# Side-chain changes in a 71-residue minibinder against a RelE/StbE-type mRNA interferase

## The target and the starting design

The target was the mRNA interferase RelE/StbE from Bacillaceae, possibly one domain of it. Toxins of this family act by cutting messenger RNA.

Target sequence: MKDIQKEIEKLNEYLLRFHTQVFFSRNSLQDFKSYSKGQRKQILALIVKQAMKGAMLKPKGNGNQLHPPLHQFAKIKPKSMSLRVIYRLVEKDEIVEMQIIAIGPRDRNEVYEMAKSRIHLFFEEIQQRGT

Starting design: DLEEDKKEFNSPEMKERVRRATGGDAEFYRMMYSIFLDAAEDLKKEGGEDSEEDVRLLLFLAEYFLDFLKQ

This is the structural model for those sequences.
Amino acid sequence: MKDIQKEIEKLNEYLLRFHTQVFFSRNSLQDFKSYSKGQRKQILALIVKQAMKGAMLKPKGNGNQLHPPLHQFAKIKPKSMSLRVIYRLVEKDEIVEMQIIAIGPRDRNEVYEMAKSRIHLFFEEIQQRGT
Amino acid sequence: DLEEDKKEFNSPEMKERVRRATGGDAEFYRMMYSIFLDAAEDLKKEGGEDSEEDVRLLLFLAEYFLDFLKQ
């Protein structure tokens, strides 16, 4: 459990070099924890790759924006994996934060339904951080 | 797409962005190389039938940072 927290802290040290930080909501942290060690490393590497490409949406980045009601979110989709990472971008003080709402299987649109069901709690969580 | 990612990462624009972001920090390049290599090795051991392309991407990124060390 604390080992996962250390993984995220270490990732954020690396991402800072690309002016990026990652935030896992309570729900998406549980998603992340449900994956194997190798899959977790792969997910972290995909986040670094996205940060290198420019995690911001247009005009500065390569984020794959989703359709309503998820239009504030984007996805990371590896070509040969059956999972997706759904995140929102926020720019503050020259740092881009990737706010992850869901990590889950692509099959039957499961990850998108997960993200849709979490929207209200996710934004409540973000609002509480801003105080 | 692996080939599309390789093209983007190898572009002069991307290489300059990475150099500016990292400040030529050799220790950082070594850490990134190790992270991507370890992730590739672990995924290769745990990977299902469809992991090969993802392993190749991780190895590409490891080599990418190794090349920064050689400059």
């Amino acid at each position: 459990m604390k080992d996962i927290q250390k993984e995220i802290e270490k990732l954020n040290e690396y991402l800072l070099r690309f002016h990026t930080q990652v935030f896992f909501s309570r729900n998406s942290l549980q998603d992340f924890k449900s994956y194997s060690k190798g899959q977790r490393k792969q997910i972290l590497a995909l986040i670094v790759k996205q940060a290198m490409k420019g995690a911001m949406l247009k005009p500065k980045g390569n984020g794959n924006q989703l359709h309503p009601p998820l239009h504030q979110f984007a996805k990371i989709k590896p070509k040969s994996m059956s999972l997706r990472v759904i995140y929102r971008l926020v720019e503050k003080d020259e740092i881009v934060e990737m706010q992850i709402i869901a990590i889950g299987p692509r099959d039957r649109n499961e990850v998108y339904e997960m993200a849709k069901s979490r929207i209200h709690l996710f934004f409540e969580e973000i609002q509480q951080r801003g105080t | 797409d692996l080939e599309e990612d390789k093209k983007e990462f190898n572009s002069p624009e991307m290489k300059e962005r990475v150099r500016r972001a990292t400040g030529g920090d050799a220790e950082f390049y070594r850490m990134m190389y190790s992270i991507f290599l370890d992730a590739a090795e672990d995924l290769k051991k745990e990977g299902g039938e469809d992991s090969e392309e993802d392993v190749r991407l991780l190895l590409f990124l490891a080599e990418y940072f190794l090349d920064f060390l050689k400059q």

Every structure described here was a computed model, and each candidate's binding was judged in silico from a model's interface score, not measured at the bench.

The starting design was a bundle of four helices lying against two helical stretches of the target, residues 11–18 and 38–56, and a loop at 78–81. This surface was rich in positive charge but broken by nonpolar patches. On the binder's helix 1, Asp5 and Glu8 formed salt bridges with the target's Lys49 and Lys53, and Phe9 lay across Lys49, Met52 and Lys53. Helix 2 covered the target's Phe18. In the loop that followed, Asp25 paired with the target's Arg17. Helix 3 ran through the middle, with Phe28 against Tyr14, Arg17 and Phe18, and Phe36 against Ala45 and Val48. Helix 4 added Leu57 and Leu61 on Lys49, and Asp54 near Gln42 and Ser80.

Each candidate below was built on the running best and compared with it.

## F36L/D42S

Both mutations fell on helix 3. Phe36 rested on the target's Ala45 and Val48, while Asp42 formed a salt bridge with Lys41. The candidate was predicted to bind worse, and the starting design remained the running best. Leu36 held no lasting contact with the target, and Ser42 still touched Lys41 but without the charge pairing. Loss of aromatic surface and of a salt bridge may both have counted; the pair cannot be separated.

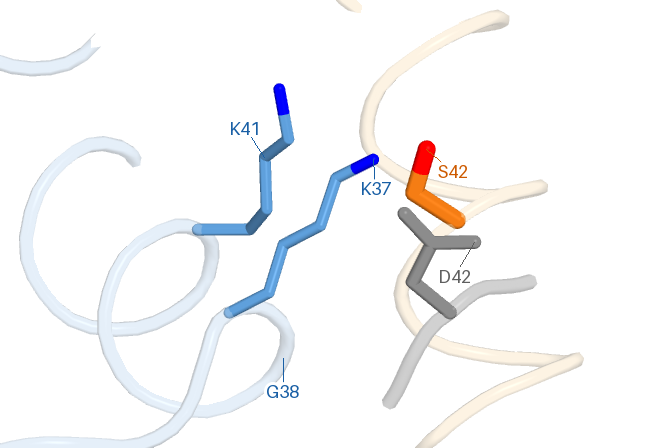
Close-up of D42S with the target's Lys37, Gly38 and Lys41; the old side chain is gray, the new one orange and the target's residues blue. Dashes in these pictures mark polar contacts in a single prediction; only those that persist from model to model count as bonds in the text.

## F9I/F28E

Phe9, on helix 1, lay against the target's Lys49, Met52 and Lys53. Phe28, on helix 3, sat among Tyr14, Arg17 and Phe18. With both replaced, the candidate ranked far lower and was set aside. The model no longer settled on a trustworthy placement, so no new contacts can be read. Both mutations removed an aromatic ring from the interface, which is a plausible but shared cause.

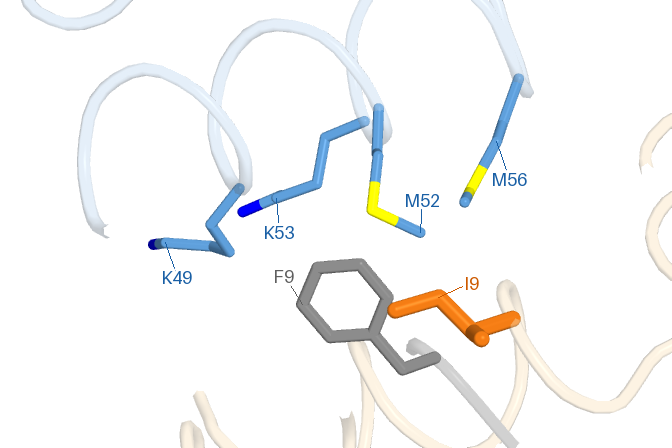
Close-up of F9I with the target's Lys49, Met52, Lys53 and Met56.

## D38E/A39L

These neighbors on helix 3 both faced the target's Lys41: Asp38 only lightly, Ala39 in closer contact. By the score the candidate was far inferior, and the running best was unchanged. Again the predicted placement was too uncertain to interpret. Leucine is bulkier than alanine and may have crowded the site, but the contacts cannot confirm this.

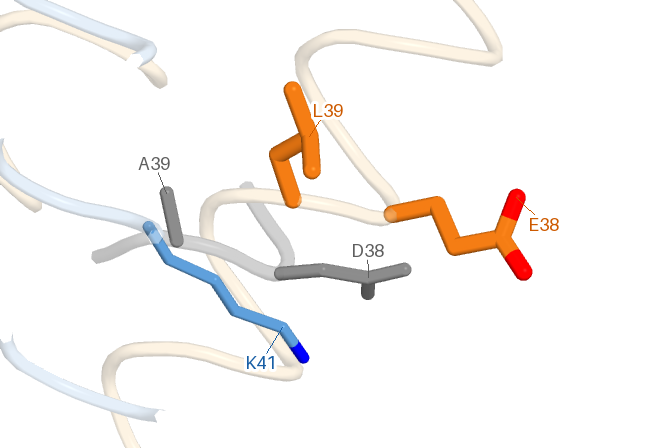
Close-up of A39L and D38E with the target's Lys41.

## D1S/L58F

Asp1, at the binder's start, had no lasting contact with the target. Leu58, on helix 4, grazed Ala45. This candidate was predicted to bind better and became the running best, so Ser1 and Phe58 were carried forward. Ser1 stayed clear of the target, while Phe58 lay against Ala45 and Leu46. Elsewhere, the binder's Arg17 gained a hydrogen bond to the backbone of Met56, and Phe36 reached Met52. The larger nonpolar ring at 58 probably helped, though the two mutations were not tested apart.

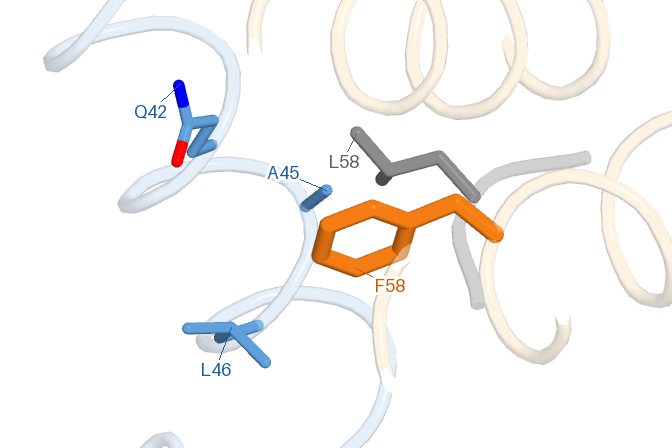
Close-up of L58F with the target's Gln42, Ala45 and Leu46.

## L43R/L57F

Leu43, on helix 3, touched the target's Gln42 and Ser80; the binder's Leu57, on helix 4, lay on Lys49. The candidate proved a much poorer predicted binder and was dropped. Arg43 made only glancing contact with Gln42, Ser80 and Met81, whereas Phe57 kept Lys49. Contacts from Val18 to Phe18 and from Glu27 to Tyr14 also disappeared. Placing a positive charge on an already basic surface may have hurt, but the effect of Phe57 was not isolated.

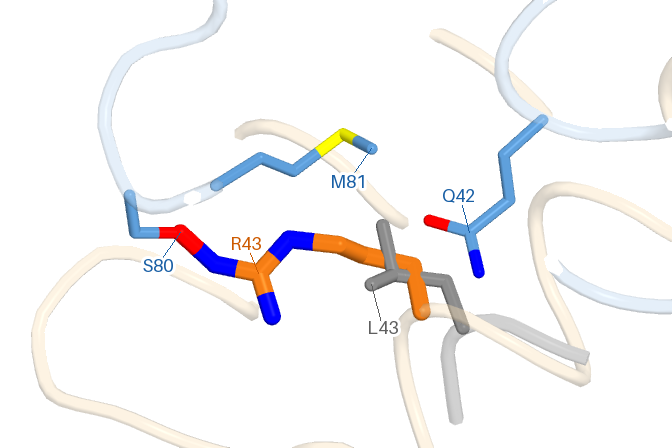
Close-up of L43R with the target's Gln42, Ser80 and Met81.

## E46A

Glu46 sat near the end of helix 3. In the running best it did little more than brush the target's Gln42. Changed alone to alanine, it gave a candidate that ranked higher, and Ala46 was carried forward. The new residue had no lasting contact with the target. The contacts therefore do not explain the gain directly; perhaps a charged side chain with no firm partner was simply better removed.

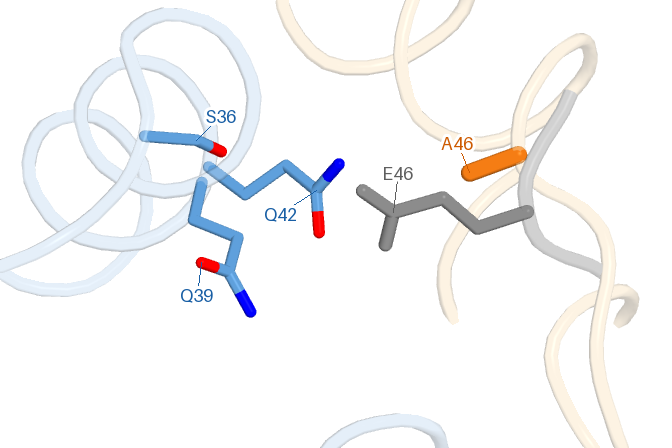
Close-up of E46A with the target's Ser36, Gln39 and Gln42.

## E27S/F36V

Glu27, at the start of helix 3, held the target's Tyr14 by contact and a hydrogen bond. Phe36 now spanned Ala45, Val48, Lys49 and Met52. The candidate was predicted to bind far worse, leaving the running best in place. Ser27 still touched Tyr14 but lost the hydrogen bond, and Val36 merely skimmed Ala45. New contacts from Met31 to Leu11 and Met32 to Val48 did not make up the difference. Valine's smaller size fits the loss of contact at 36, although Ser27 may have contributed.

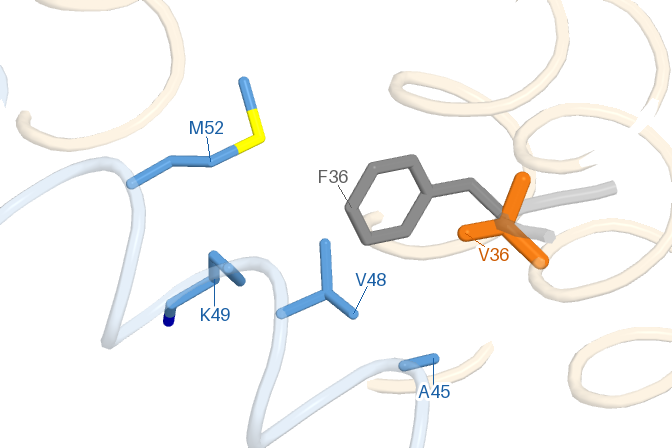
Close-up of F36V with the target's Ala45, Val48, Lys49 and Met52.

## D25T/L61I

Asp25, in the loop before helix 3, formed a salt bridge with the target's Arg17, and Leu61, on helix 4, lay on Lys49. The outcome was a large drop in rank, and neither mutation was kept. Thr25 only brushed Arg17, while Ile61 held on to Lys49. Asp5 lost its contact with Lys49 as well. Threonine has no charge to offer arginine, which is a likely part of the cause, but Ile61 cannot be cleared.

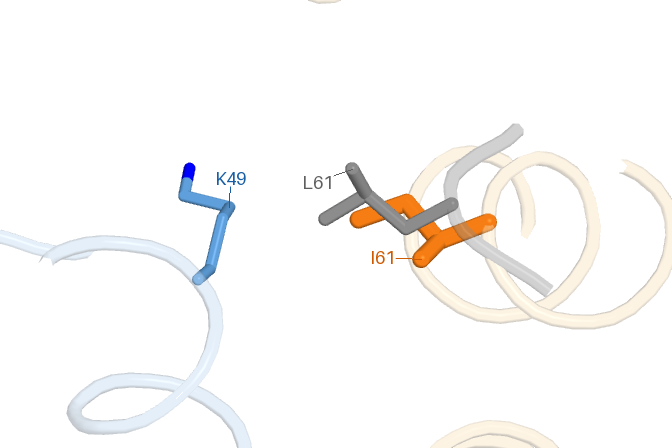
Close-up of L61I with the target's Lys49.

## F36Y/D50T

Here Phe36, still spread over Ala45, Val48, Lys49 and Met52, gained a hydroxyl group. Asp50, in the loop before helix 4, lightly touched Lys79 and Ser80. The candidate was far inferior by the score, and the running best stood. Tyr36 made hydrogen bonds to the backbone of Ala45 and Lys49 but packed only against Ala45; Thr50 touched the same residues as Asp50 had. A polar group may suit this largely nonpolar site poorly, even when it finds partners.

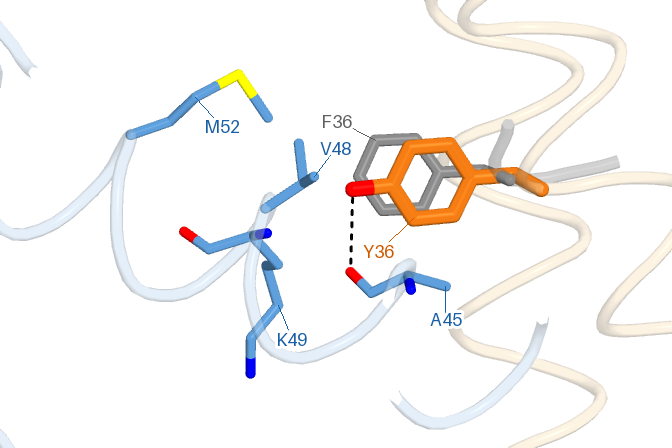
Close-up of F36Y with the target's Ala45, Val48, Lys49 and Met52.

## L43F

Leu43 was tested alone, starting from its contacts with the target's Gln42 and Ser80. The phenylalanine candidate ranked far lower and was not adopted. Phe43 shifted to Leu46 and Met81, and contacts were lost from Asp5 to Lys49, Glu27 to Tyr14 and Asp54 to Lys79. The ring found nonpolar neighbors, so its greater size, rather than its polarity, is the likelier problem.

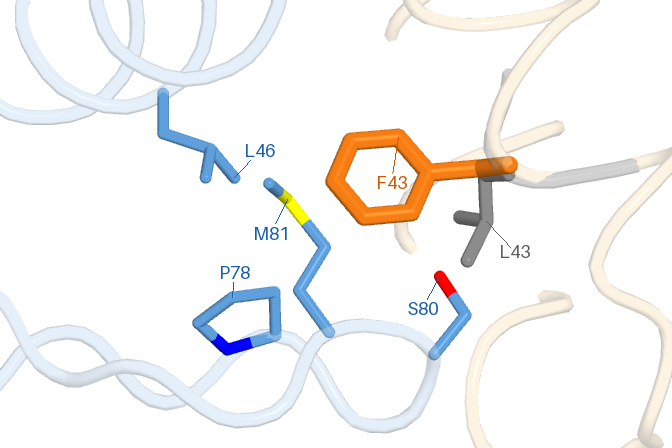
Close-up of L43F, the old binder laid onto the new pose, with the target's Leu46, Pro78, Ser80 and Met81.

## E27F

Glu27, which contacted and hydrogen-bonded to the target's Tyr14, was replaced on its own. The result was a poorer predicted binder, though not by the widest of margins, and Glu27 was retained. Phe27 had no lasting contact with the target. Met32 and Ile35 moved onto Tyr14, but Asp5 lost Lys49, and both Glu8 and Met14 lost the target's Leu57. Phenylalanine cannot replace glutamate's hydrogen bond, which probably accounts for some of the decline.

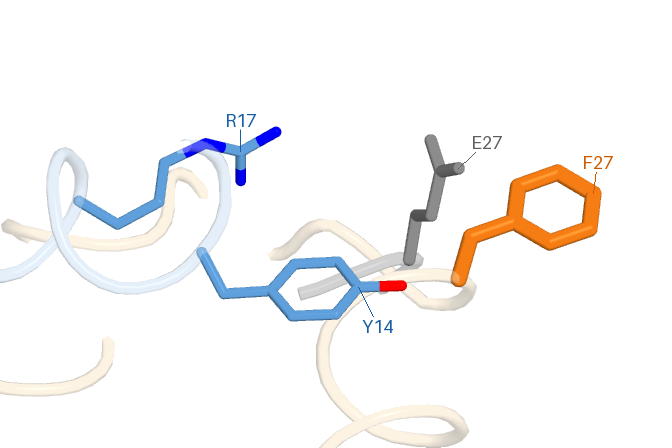
Close-up of E27F with the target's Tyr14 and Arg17.

## F9V

Phe9, at this stage in contact with the target's Lys49 and Lys53, was changed alone to valine. The candidate was predicted to bind far worse, and Phe9 stayed. Val9 made only slight contact with Met56 and Leu57. Nearby, Asp5 lost its contact with Lys49 and Glu8 its salt bridge with Lys53. The smaller, non-aromatic side chain probably could not cover the lysines as the ring had.

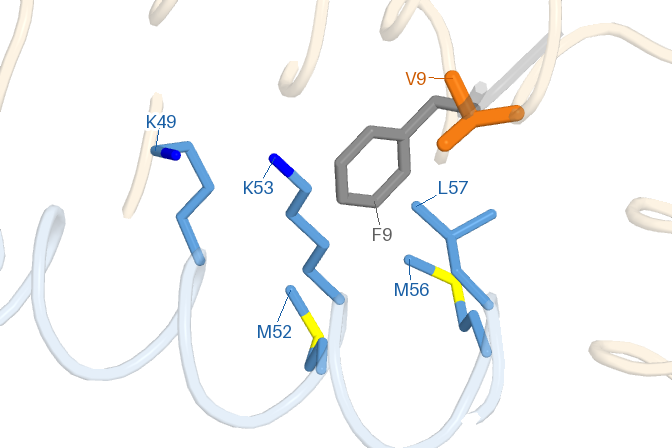
Close-up of F9V with the target's Lys49, Met52, Lys53, Met56 and Leu57.

## F9L

The same phenylalanine, with the same two lysine contacts, was next changed to leucine. This, too, was a far poorer predicted binder, and the running best did not change. Leu9 kept no lasting contact with the target. Glu53 gained a salt bridge with Lys79, yet Asp5 lost Lys49, Phe36 lost Met52 and Phe58 lost Gln42. Leucine is nonpolar but lacks the aromatic ring, which may be what this position requires.

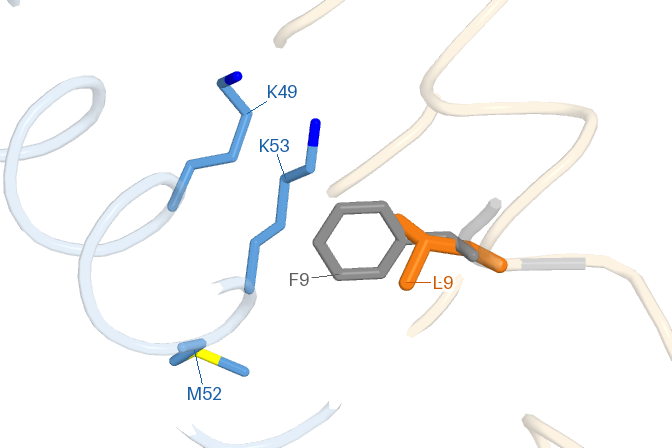
Close-up of F9L with the target's Lys49, Met52 and Lys53.

## D25Q/E53W

Asp25 again began in its salt bridge with the target's Arg17; Glu53, at the start of helix 4, lay on Lys79. The candidate fell far below the running best and was rejected. Gln25 barely reached Arg17, while Trp53 remained on Lys79. Asp5 lost Lys49 and Thr22 lost Phe18. Glutamine is polar but uncharged, so the missing salt bridge is a reasonable suspect, with the share due to Trp53 unknown.

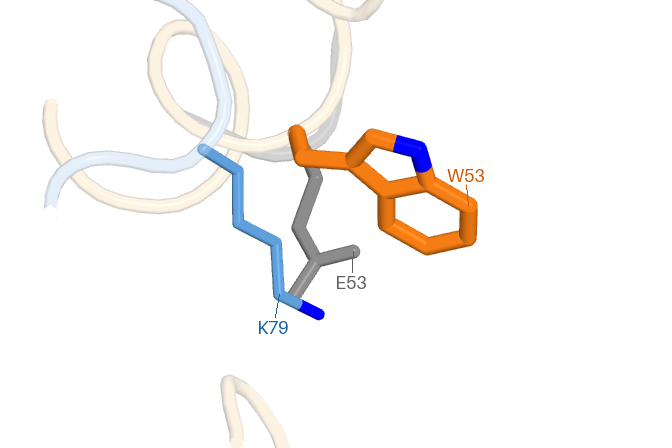
Close-up of E53W with the target's Lys79.

## F9M/F58L

Phe9 contacted Lys49 and Lys53, and Phe58 covered the target's Gln42, Ala45 and Leu46. Replacing both gave a candidate far inferior by the score, and both rings were kept. Met9 had no lasting contact, and Leu58 was reduced to a light touch on Ala45. Phe36 also lost Met52. The loss of two aromatic side chains is consistent with the result, but their shares cannot be divided.

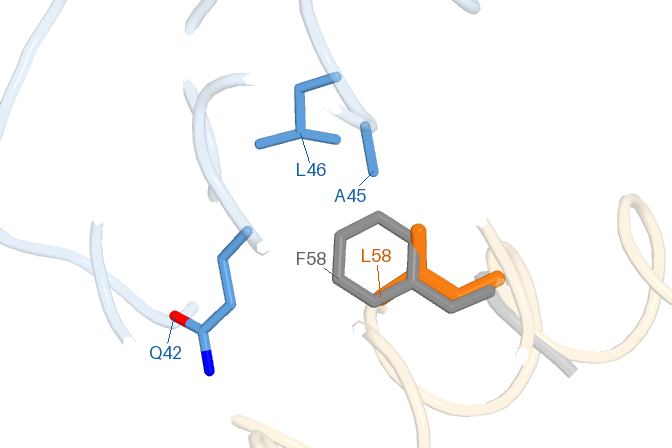
Close-up of F58L with the target's Gln42, Ala45 and Leu46.

## A39R

Ala39, on helix 3, lightly touched the target's Lys41, Gln42 and Ala45. Changed alone to arginine, it produced a much lower-ranked candidate, and the alanine was kept. Arg39 lay against Lys41 and Ala45, bringing two positive charges close together. Glu27 also lost its contact and hydrogen bond with Tyr14. Charge repulsion at Lys41 is the likeliest reason.

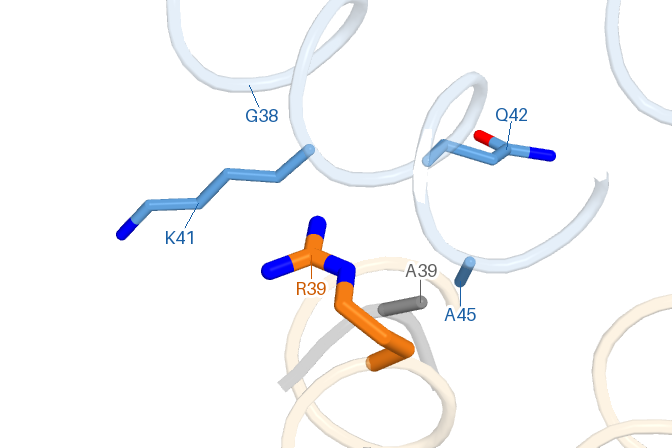
Close-up of A39R with the target's Gly38, Lys41, Gln42 and Ala45.

## F28M/F58D

Phe28 touched the target's Tyr14 and Phe18, and Phe58 lay over Gln42, Ala45 and Leu46. The double mutant was predicted to bind worse, so the running best held. Met28 kept only Tyr14, while Asp58 formed a salt bridge with Lys49. In exchange, Asp5 lost its contact and salt bridge with Lys49, and Glu8 its salt bridge with Lys53. The new charge pair evidently did not offset the other losses in the model, which included two aromatic rings.

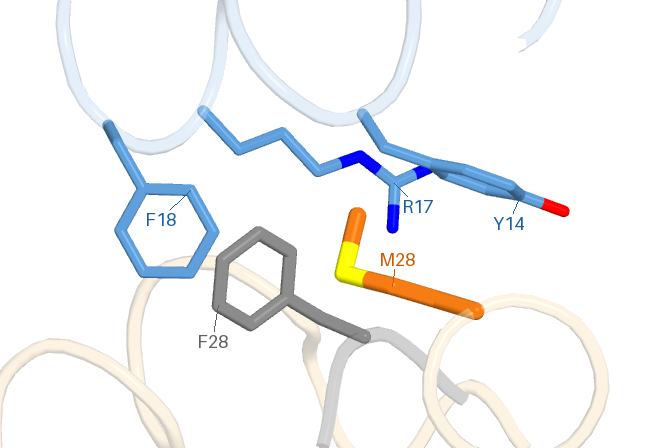
Close-up of F28M with the target's Tyr14, Arg17 and Phe18.

## M31V/D42S

Met31, on helix 3, rested on the target's Tyr14. Asp42, farther along, now touched Gly38 instead of pairing with Lys41. This candidate was superior by the score and became the running best, with Val31 and Ser42 carried forward. Val31 stayed on Tyr14. Ser42 kept Gly38 and added hydrogen bonds to its backbone and to Gln42. A small polar side chain may suit this spot, although Val31 could equally have helped, and D42S had accompanied a decline when paired with F36L.

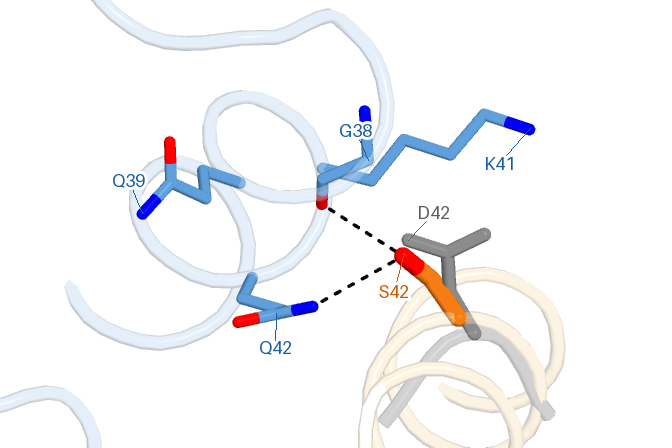
Close-up of D42S with the target's Gly38, Gln39, Lys41 and Gln42.

## The final design

The last candidate was the overall best. It carried D1S, M31V, D42S, E46A and L58F, and was predicted to bind far better than the starting design, in a confidently modelled pose.

Final design: SLEEDKKEFNSPEMKERVRRATGGDAEFYRVMYSIFLDAAESLKKAGGEDSEEDVRLFLFLAEYFLDFLKQ

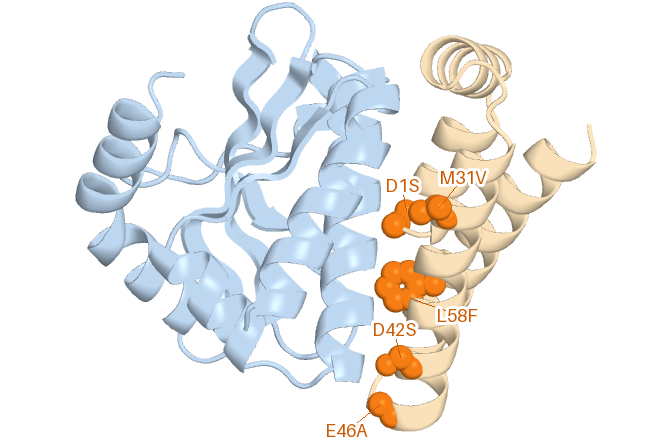
The whole final complex, with the target pale blue, the binder pale orange and the side chains that differ from the start shown as orange spheres.

## What this target wants from a binder

The predictions favored aromatic rings over the target's nonpolar patches and the lysines beside them. Phe9 was the clearest case: valine and leucine each failed alone, and isoleucine and methionine failed in pairs. Phe36 outranked leucine, valine and tyrosine, and Phe28 outranked glutamate and methionine, but always with a second mutation present. Phe58 was likewise favored over leucine and aspartate, only in paired tests.

They also favored acidic side chains where the target is basic. Asp25 opposite Arg17 was better than threonine or glutamine, again in pairs, and Asp5 and Glu8 faced Lys49 and Lys53 in the final model. Glu27 was preferred for its hold on Tyr14; phenylalanine alone did worse there.

Close to Lys41 and Gln42, size and charge both mattered. Alanine was favored at 39, where arginine alone was much worse, and leucine at 43, where phenylalanine alone was much worse. Alanine at 46 was an improvement by itself, while the benefit of Ser42 remains tied to its partner and background.

What the predictions advise against is added positive charge on this surface, extra bulk at 43, and trading the ring at 9 for an aliphatic side chain. Whether any of these designs truly binds is unknown.